User: A tryptophan sits among the leucines and other aromatic residues of this site on a metal dependent phosphohydrolase from Gammaproteobacteria. How does this 69-residue minibinder meet it?

Target: MACWALANYFKLDLNIETLLKLALVHDLGEIDAGDTFLYAKDRTAAHHAERQCLQRLAGHPGNTISDLTELWEVQELGHSKEATLLKTVDRLLPFLLNISNEGKPWKENNVTKSQVSGAHAFIAETFPEIHQWVMHNIDEAVAKGWLSDD

Starting binder: MSKEERRRILEEMKRNFDPNSDEDVIRRDATMIRLLSQPQDFDELMEILIYHEILVQRRREALRRRANQ

Co-folded model of the target and the binder:
């Protein structure tokens, strides 16, 4: 939903079919592993579990999607505009939730301005309008005491 | 549609959402498609996405609880 809405709003020149496939495959990788907190100290175990989940699904006798594992690698490690938009959304949605909950997850986990800014820094080159919006809202979150200023 | 009416629709949807109801999931996404089909500024787009993500997470948690029973 979010990837499609952003692509339409900014009239992005990208392959919508590829974008939607990457988004679907991204969600499949979370079946076994579940969600990991974005600012958790170590995400490596979750990353390995997601890859193993996709490998299991790709090898399943019922699977008819021959490029399933390749699509997962593209969404996780790729640098295409589609992969970058999906990664942008994957960072943006937790950010929106934290704002909607008055920064509670940031406060409970001692998350700093530098950590949030660092997690969104990659957006600036490809989607500068999204990045500018995020940076503005980081500053507002700091001013409201939801995010520590460092 | 006015910004106030859009927010009222989003608030009512959030308030009435049953995360265990498949019908409510369909109604949620039908409402999202309707709201996203209209021109809005970027702040309004982000607000629509916030409400949608809140309800997506409530649904995922409800499904996780059913799987553990």
């Amino acid at each position: 939903m979010a990837c499609w809405a952003l692509a339409n709003y900014f009239k992005l020149d990208l392959n919508i079919e590829t974008l939607l496939k990457l988004a679907l495959v991204h969600d499949l990788g979370e079946i076994d592993a579940g969600d990991t907190f974005l600012y958790a100290k170590d995400r490596t175990a979750a990353h390995h579990a997601e890859r193993q989940c996709l490998q299991r699904l790709a090898g399943h006798p019922g699977n008819t999607i021959s490029d399933l594992t390749e699509l997962w690698e593209v969404q996780e490690l790729g640098h295409s505009k589609e992969a970058t938009l999906l990664k942008t959304v994957d960072r943006l949605l937790p950010f929106l939730l934290n704002i909607s909950n008055e920064g509670k997850p940031w406060k409970e986990n001692n998350v700093t301005k530098s950590q949030v800014s660092g997690a969104h820094a990659f957006i600036a080159e490809t989607f500068p309008e999204i990045h500018q919006w995020v940076m503005h809202n980081i500053d507002e979150a700091v001013a409201k005491g939801w995010l520590s200023d460092d | 549609m006015s910004k106030e009416e859009r927010r009222r629709i989003l608030e009512e949807m959030k308030r009435n959402f049953d995360p265990n109801s498949d019908e409510d999931v369909i109604r949620r996404d039908a409402t999202m498609i309707r709201l996203l089909s209209q021109p809005q500024d970027f702040d309004e787009l982000m607000e629509i996405l916030i409400y949608h993500e809140i309800l997506v997470q409530r649904r995922r948690e409800a499904l996780r609880r059913r799987a553990n029973q």

Reply: Binder helix 3 lies along the target's W133, Y9 and nearby leucines, while helix 2 covers the target's M1. All structures and effects here come from computational prediction of the interface, not from measurement.

User: What does L36F do to the binder?

Reply: Predicted affinity is essentially unchanged. The phenylalanine in helix 2 rests on target M1 and A5 just as the leucine does, so either hydrophobic shape seems to fit.

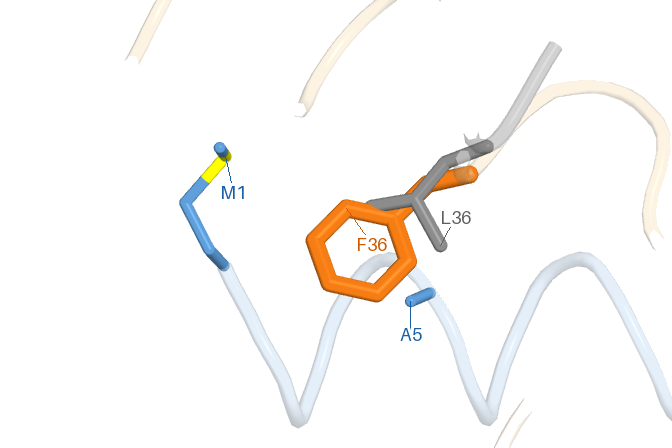
L36F beside target M1 and A5, with the old side chain gray, the new one orange and target residues blue. These views use one predicted model apiece and draw its polar contacts as dashes; a bond that most other predictions lack is treated as absent in the text.

User: And I33A?

Reply: The predicted effect is neutral. Alanine gives up isoleucine's contact with target M1, and binder M46 leaves target L96, so neither contact looks essential.

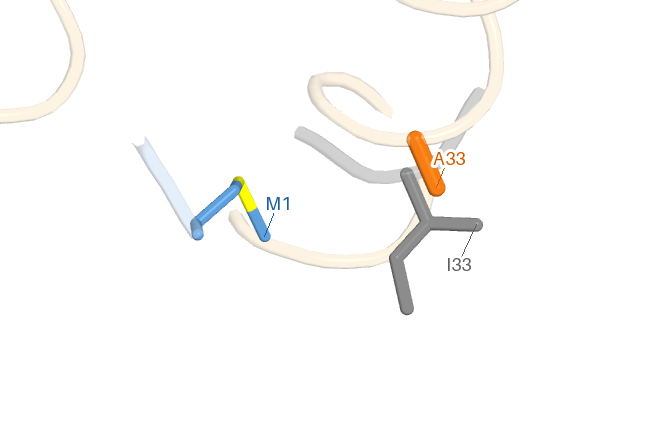
I33A with target M1.

User: What about E53V+I54F, in helix 3?

Reply: The modelled interaction holds steady. Valine keeps glutamate's contacts with target L93 and L97 and adds L96, while position 54 shifts from target L97 to S100. Binder I50 gains target S100 and W133, and binder D29 loses target M1, all without net benefit.

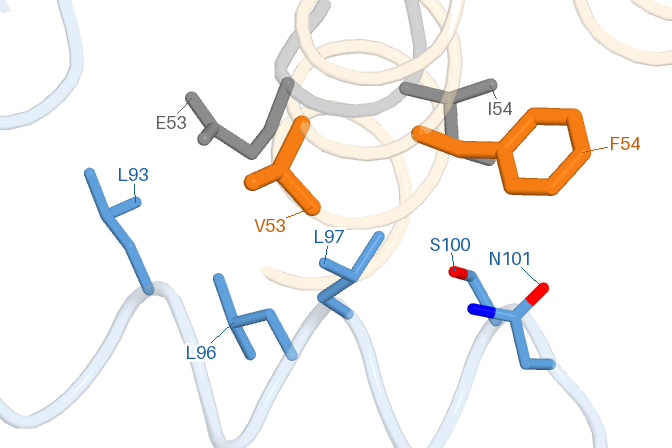
E53V+I54F with target L93, L96, L97, S100 and N101.

User: How does I33Y+I54M compare?

Reply: Predicted binding stays level with the parent, still the starting design. Position 33 loses target M1, and position 54 again trades target L97 for S100. Binder M32 and M46 also release target M1 and L96, respectively, at no apparent cost.

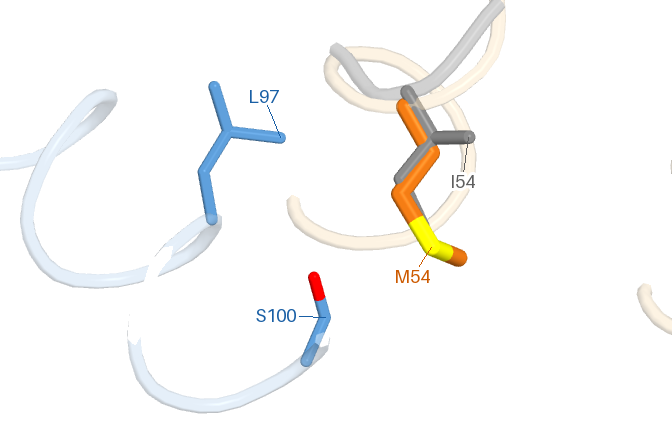
I54M with target L97 and S100.

User: What happens with L49K?

Reply: It is predicted to impair binding severely. The parent's leucine sits against target A2 in the middle of helix 3's binding face, whereas the variant has no reliable bound position. Burying a charge in such nonpolar surroundings is probably too costly.

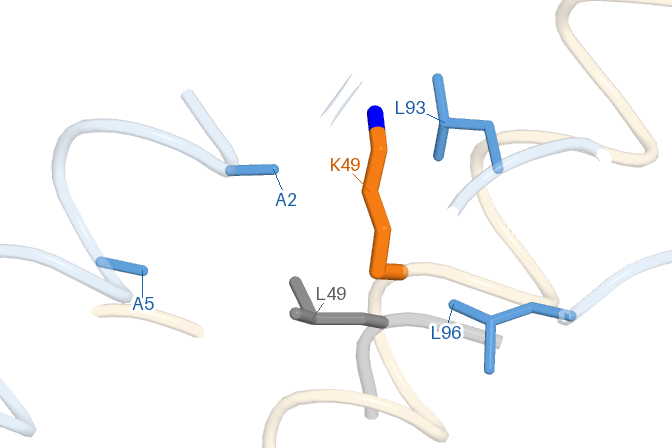
L49K with target A2, A5, L93 and L96.

User: And D41K+E53L?

Reply: Predicted affinity is far lower. In the parent, loop residue D41 only grazes target Y9, and E53 lies against target L93 and L97. The variant cannot be placed with confidence, and either the charge reversal or the new leucine could be responsible.

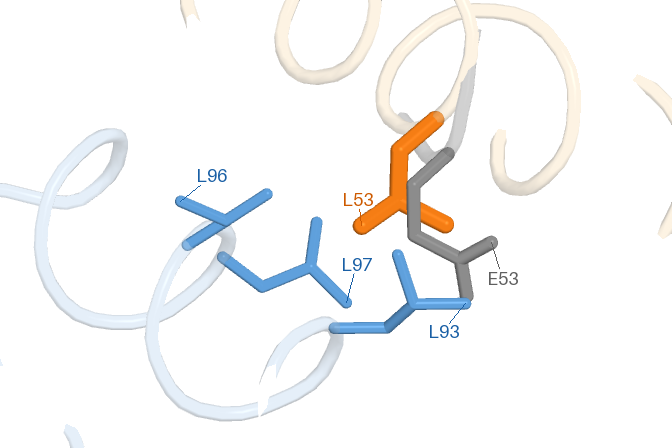
E53L with target L93, L96 and L97.

User: What about L10A, in helix 1?

Reply: It makes no real difference to predicted binding. Neither leucine nor alanine stays in touch with the target.

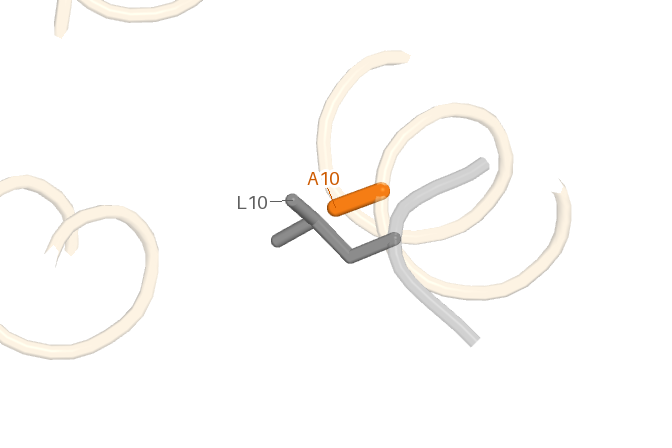
L10A, with no target residue close enough to draw.

User: What does D29M+R60Q do?

Reply: The modelled interaction gets much weaker. The parent's D29 touches target M1 and its R60 forms salt bridges with target E30 and D35, but the variant has no dependable binding arrangement. Neutral glutamine cannot replace that charge pairing, though the methionine may contribute too.

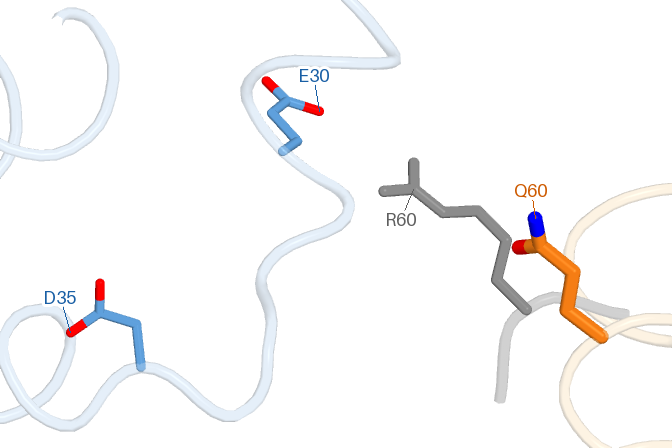
R60Q with target E30 and D35.

User: And L36F+I50M?

Reply: This pair is predicted to improve binding and becomes the parent. F36 keeps target M1 and A5, while methionine at 50 retains target L96 and extends to S100. Binder L49 gains target L6 and binder I54 gains target S100, though binder M46 leaves target L96. Since L36F alone is neutral, the long, flexible methionine probably matters, either by itself or together with F36.

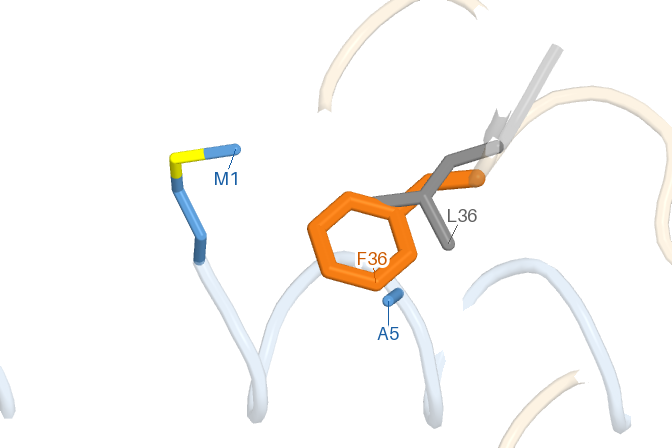
L36F with target M1 and A5.

User: What about F42L?

Reply: Predicted affinity is higher, so the substitution joins the parent. Leucine, near the start of helix 3, keeps the backbone hydrogen bond to target Y9 and the packing against Y9, F10 and W133, but drops phenylalanine's contacts with target L6 and I130. The lost contacts do not explain a gain, though leucine may sit more comfortably among the aromatic rings.

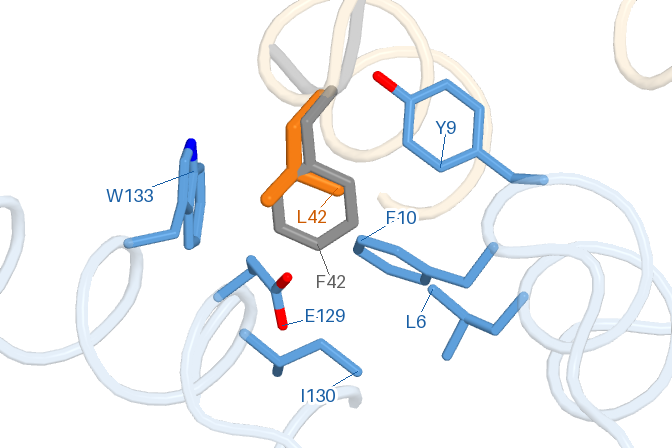
F42L with target L6, Y9, F10, E129, I130 and W133.

User: And E44D?

Reply: The predicted effect is negligible. Neither acidic side chain makes a lasting target contact, and binder I33 slips off target M1 without evident consequence.

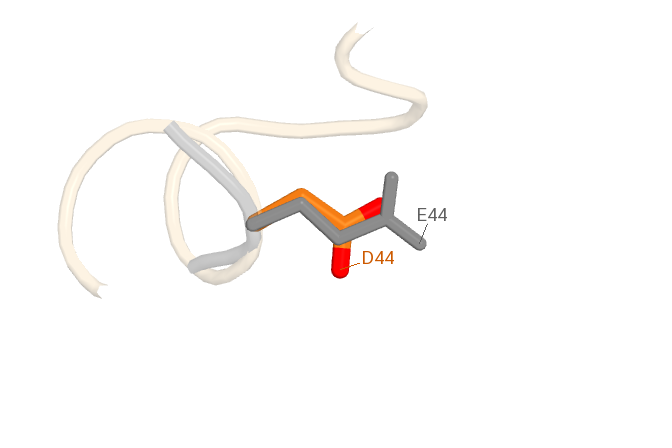
E44D, with no target residue near enough to show.

User: What does P39V do, in the loop before helix 3?

Reply: The modelled interaction gets stronger, and the parent now carries V39. Valine leans on target Y9 as proline does, but binder I33 and F36 now reach target W4, while binder L45 loses target L6. Removing proline's backbone constraint may let helix 2 settle closer.

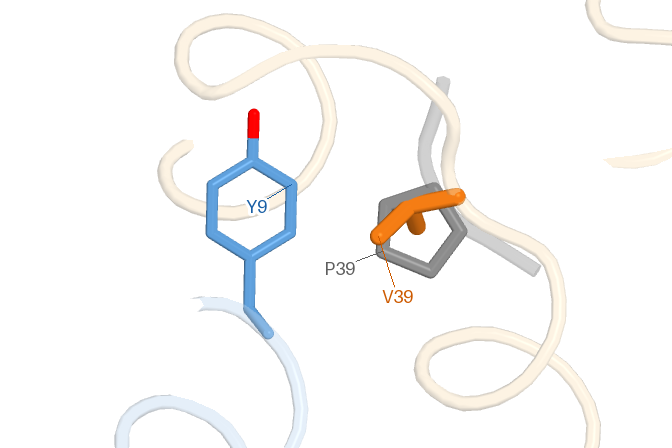
P39V with target Y9.

User: How about D29L?

Reply: The predicted effect is strongly negative. Leucine touches target M1 just as aspartate does, and binder F36 loses target W4, which hardly explains so large a drop. Aspartate's charge or polarity may matter here, which would also fit the D29M+R60Q result.

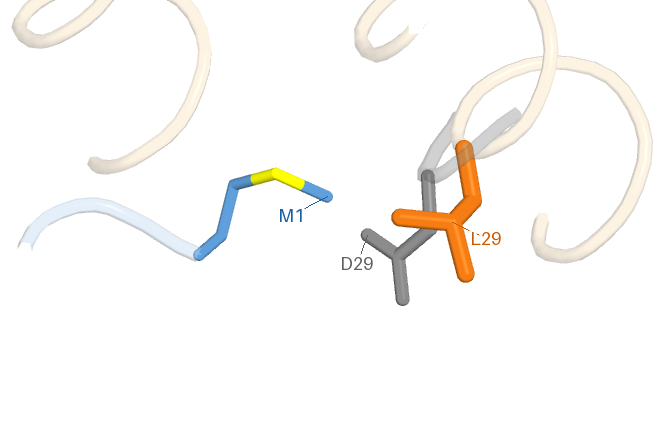
D29L with target M1.

User: And L42V+E53V?

Reply: Predicted affinity is lower. V42 keeps the backbone hydrogen bond to target Y9 and the contact with W133, but no longer packs against Y9 or F10. V53 touches target L93 and L97 as glutamate does. Binder L45 picks up target F10, while binder I33 and F36 lose target W4. Valine may be too short at 42, but this variant does not separate the substitutions.

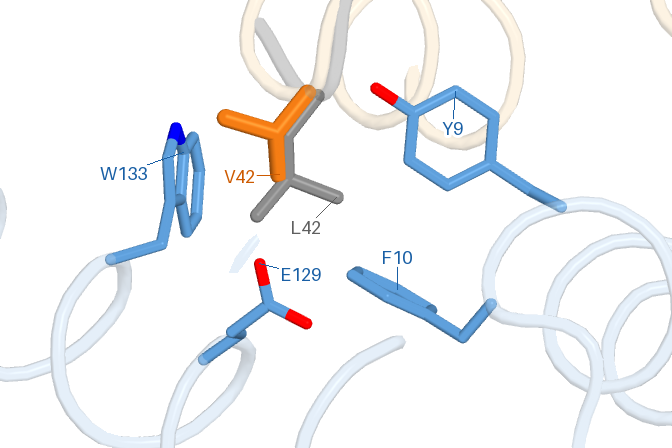
L42V with target Y9, F10, E129 and W133.

User: What about M32F+I33K?

Reply: The modelled interaction is about as strong as before, so the parent stays. Position 32 only brushes target M1 with either side chain, and lysine at 33 keeps target M1 but loses W4. This edge of the interface appears tolerant.

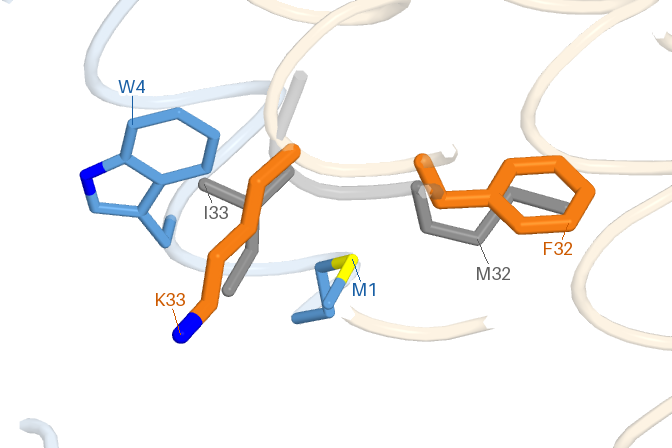
M32F+I33K with target M1 and W4.

User: And M46L?

Reply: It is predicted to impair binding sharply. Leucine touches target L92 and W133 as methionine does, but binder L42 loses target W133 and gains E129, and binder F36 loses target W4. The branched side chain may fit poorly where methionine can bend, displacing its neighbours.

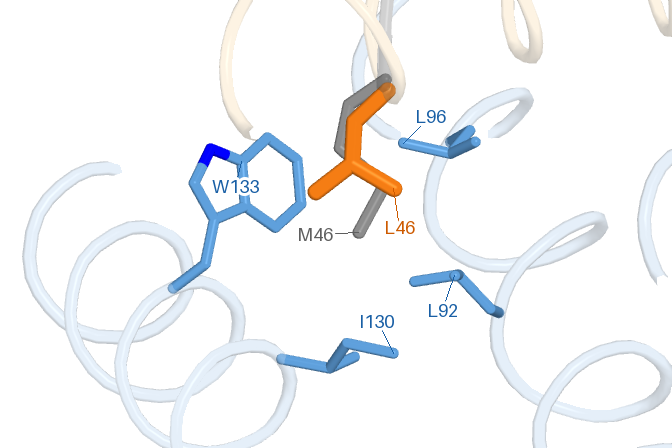
M46L with target L92, L96, I130 and W133.

User: Which design comes out best overall?

Reply: The one carrying L36F+P39V+F42L+I50M. Its predicted affinity is far higher than that of the starting design, and its interface is modelled with confidence.

Final binder: MSKEERRRILEEMKRNFDPNSDEDVIRRDATMIRLFSQVQDLDELMEILMYHEILVQRRREALRRRANQ

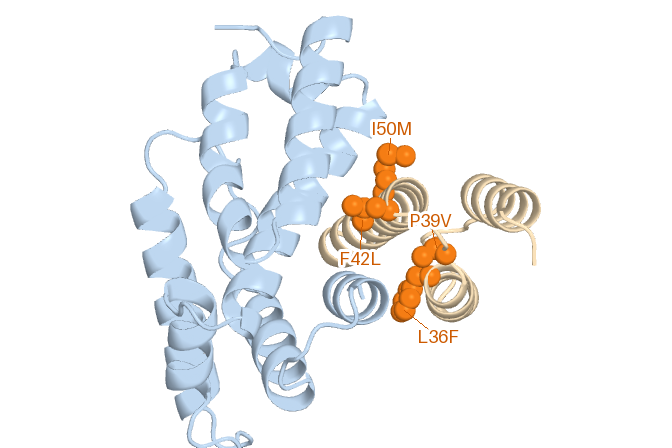
The final complex, with the target pale blue, the binder pale orange and side chains that differ from the start as orange spheres.

User: So what does this target want from a binder?

Reply: The predictions favor a hydrophobic face on helix 3 with carefully matched shapes. That means leucine at 42 against target Y9, F10 and W133, methionine at 46 against target L92 and W133, and leucine at 49 against target A2 and L6. Methionine at 50, over target L96 and S100, is favored in combination with F36, which covers target M1, W4 and A5. Valine is preferred to proline at 39, beside target Y9.

Around that core, the best design keeps D29 by target M1, D43 hydrogen bonded to target W133, and R60 paired with target D35, though D43 is never varied and R60 never alone. Binder positions 10, 32, 33, 44 and 54 appear permissive. The predictions argue against lysine at 49, leucine at 29 or 46, and the pairs D41K+E53L, D29M+R60Q and L42V+E53V.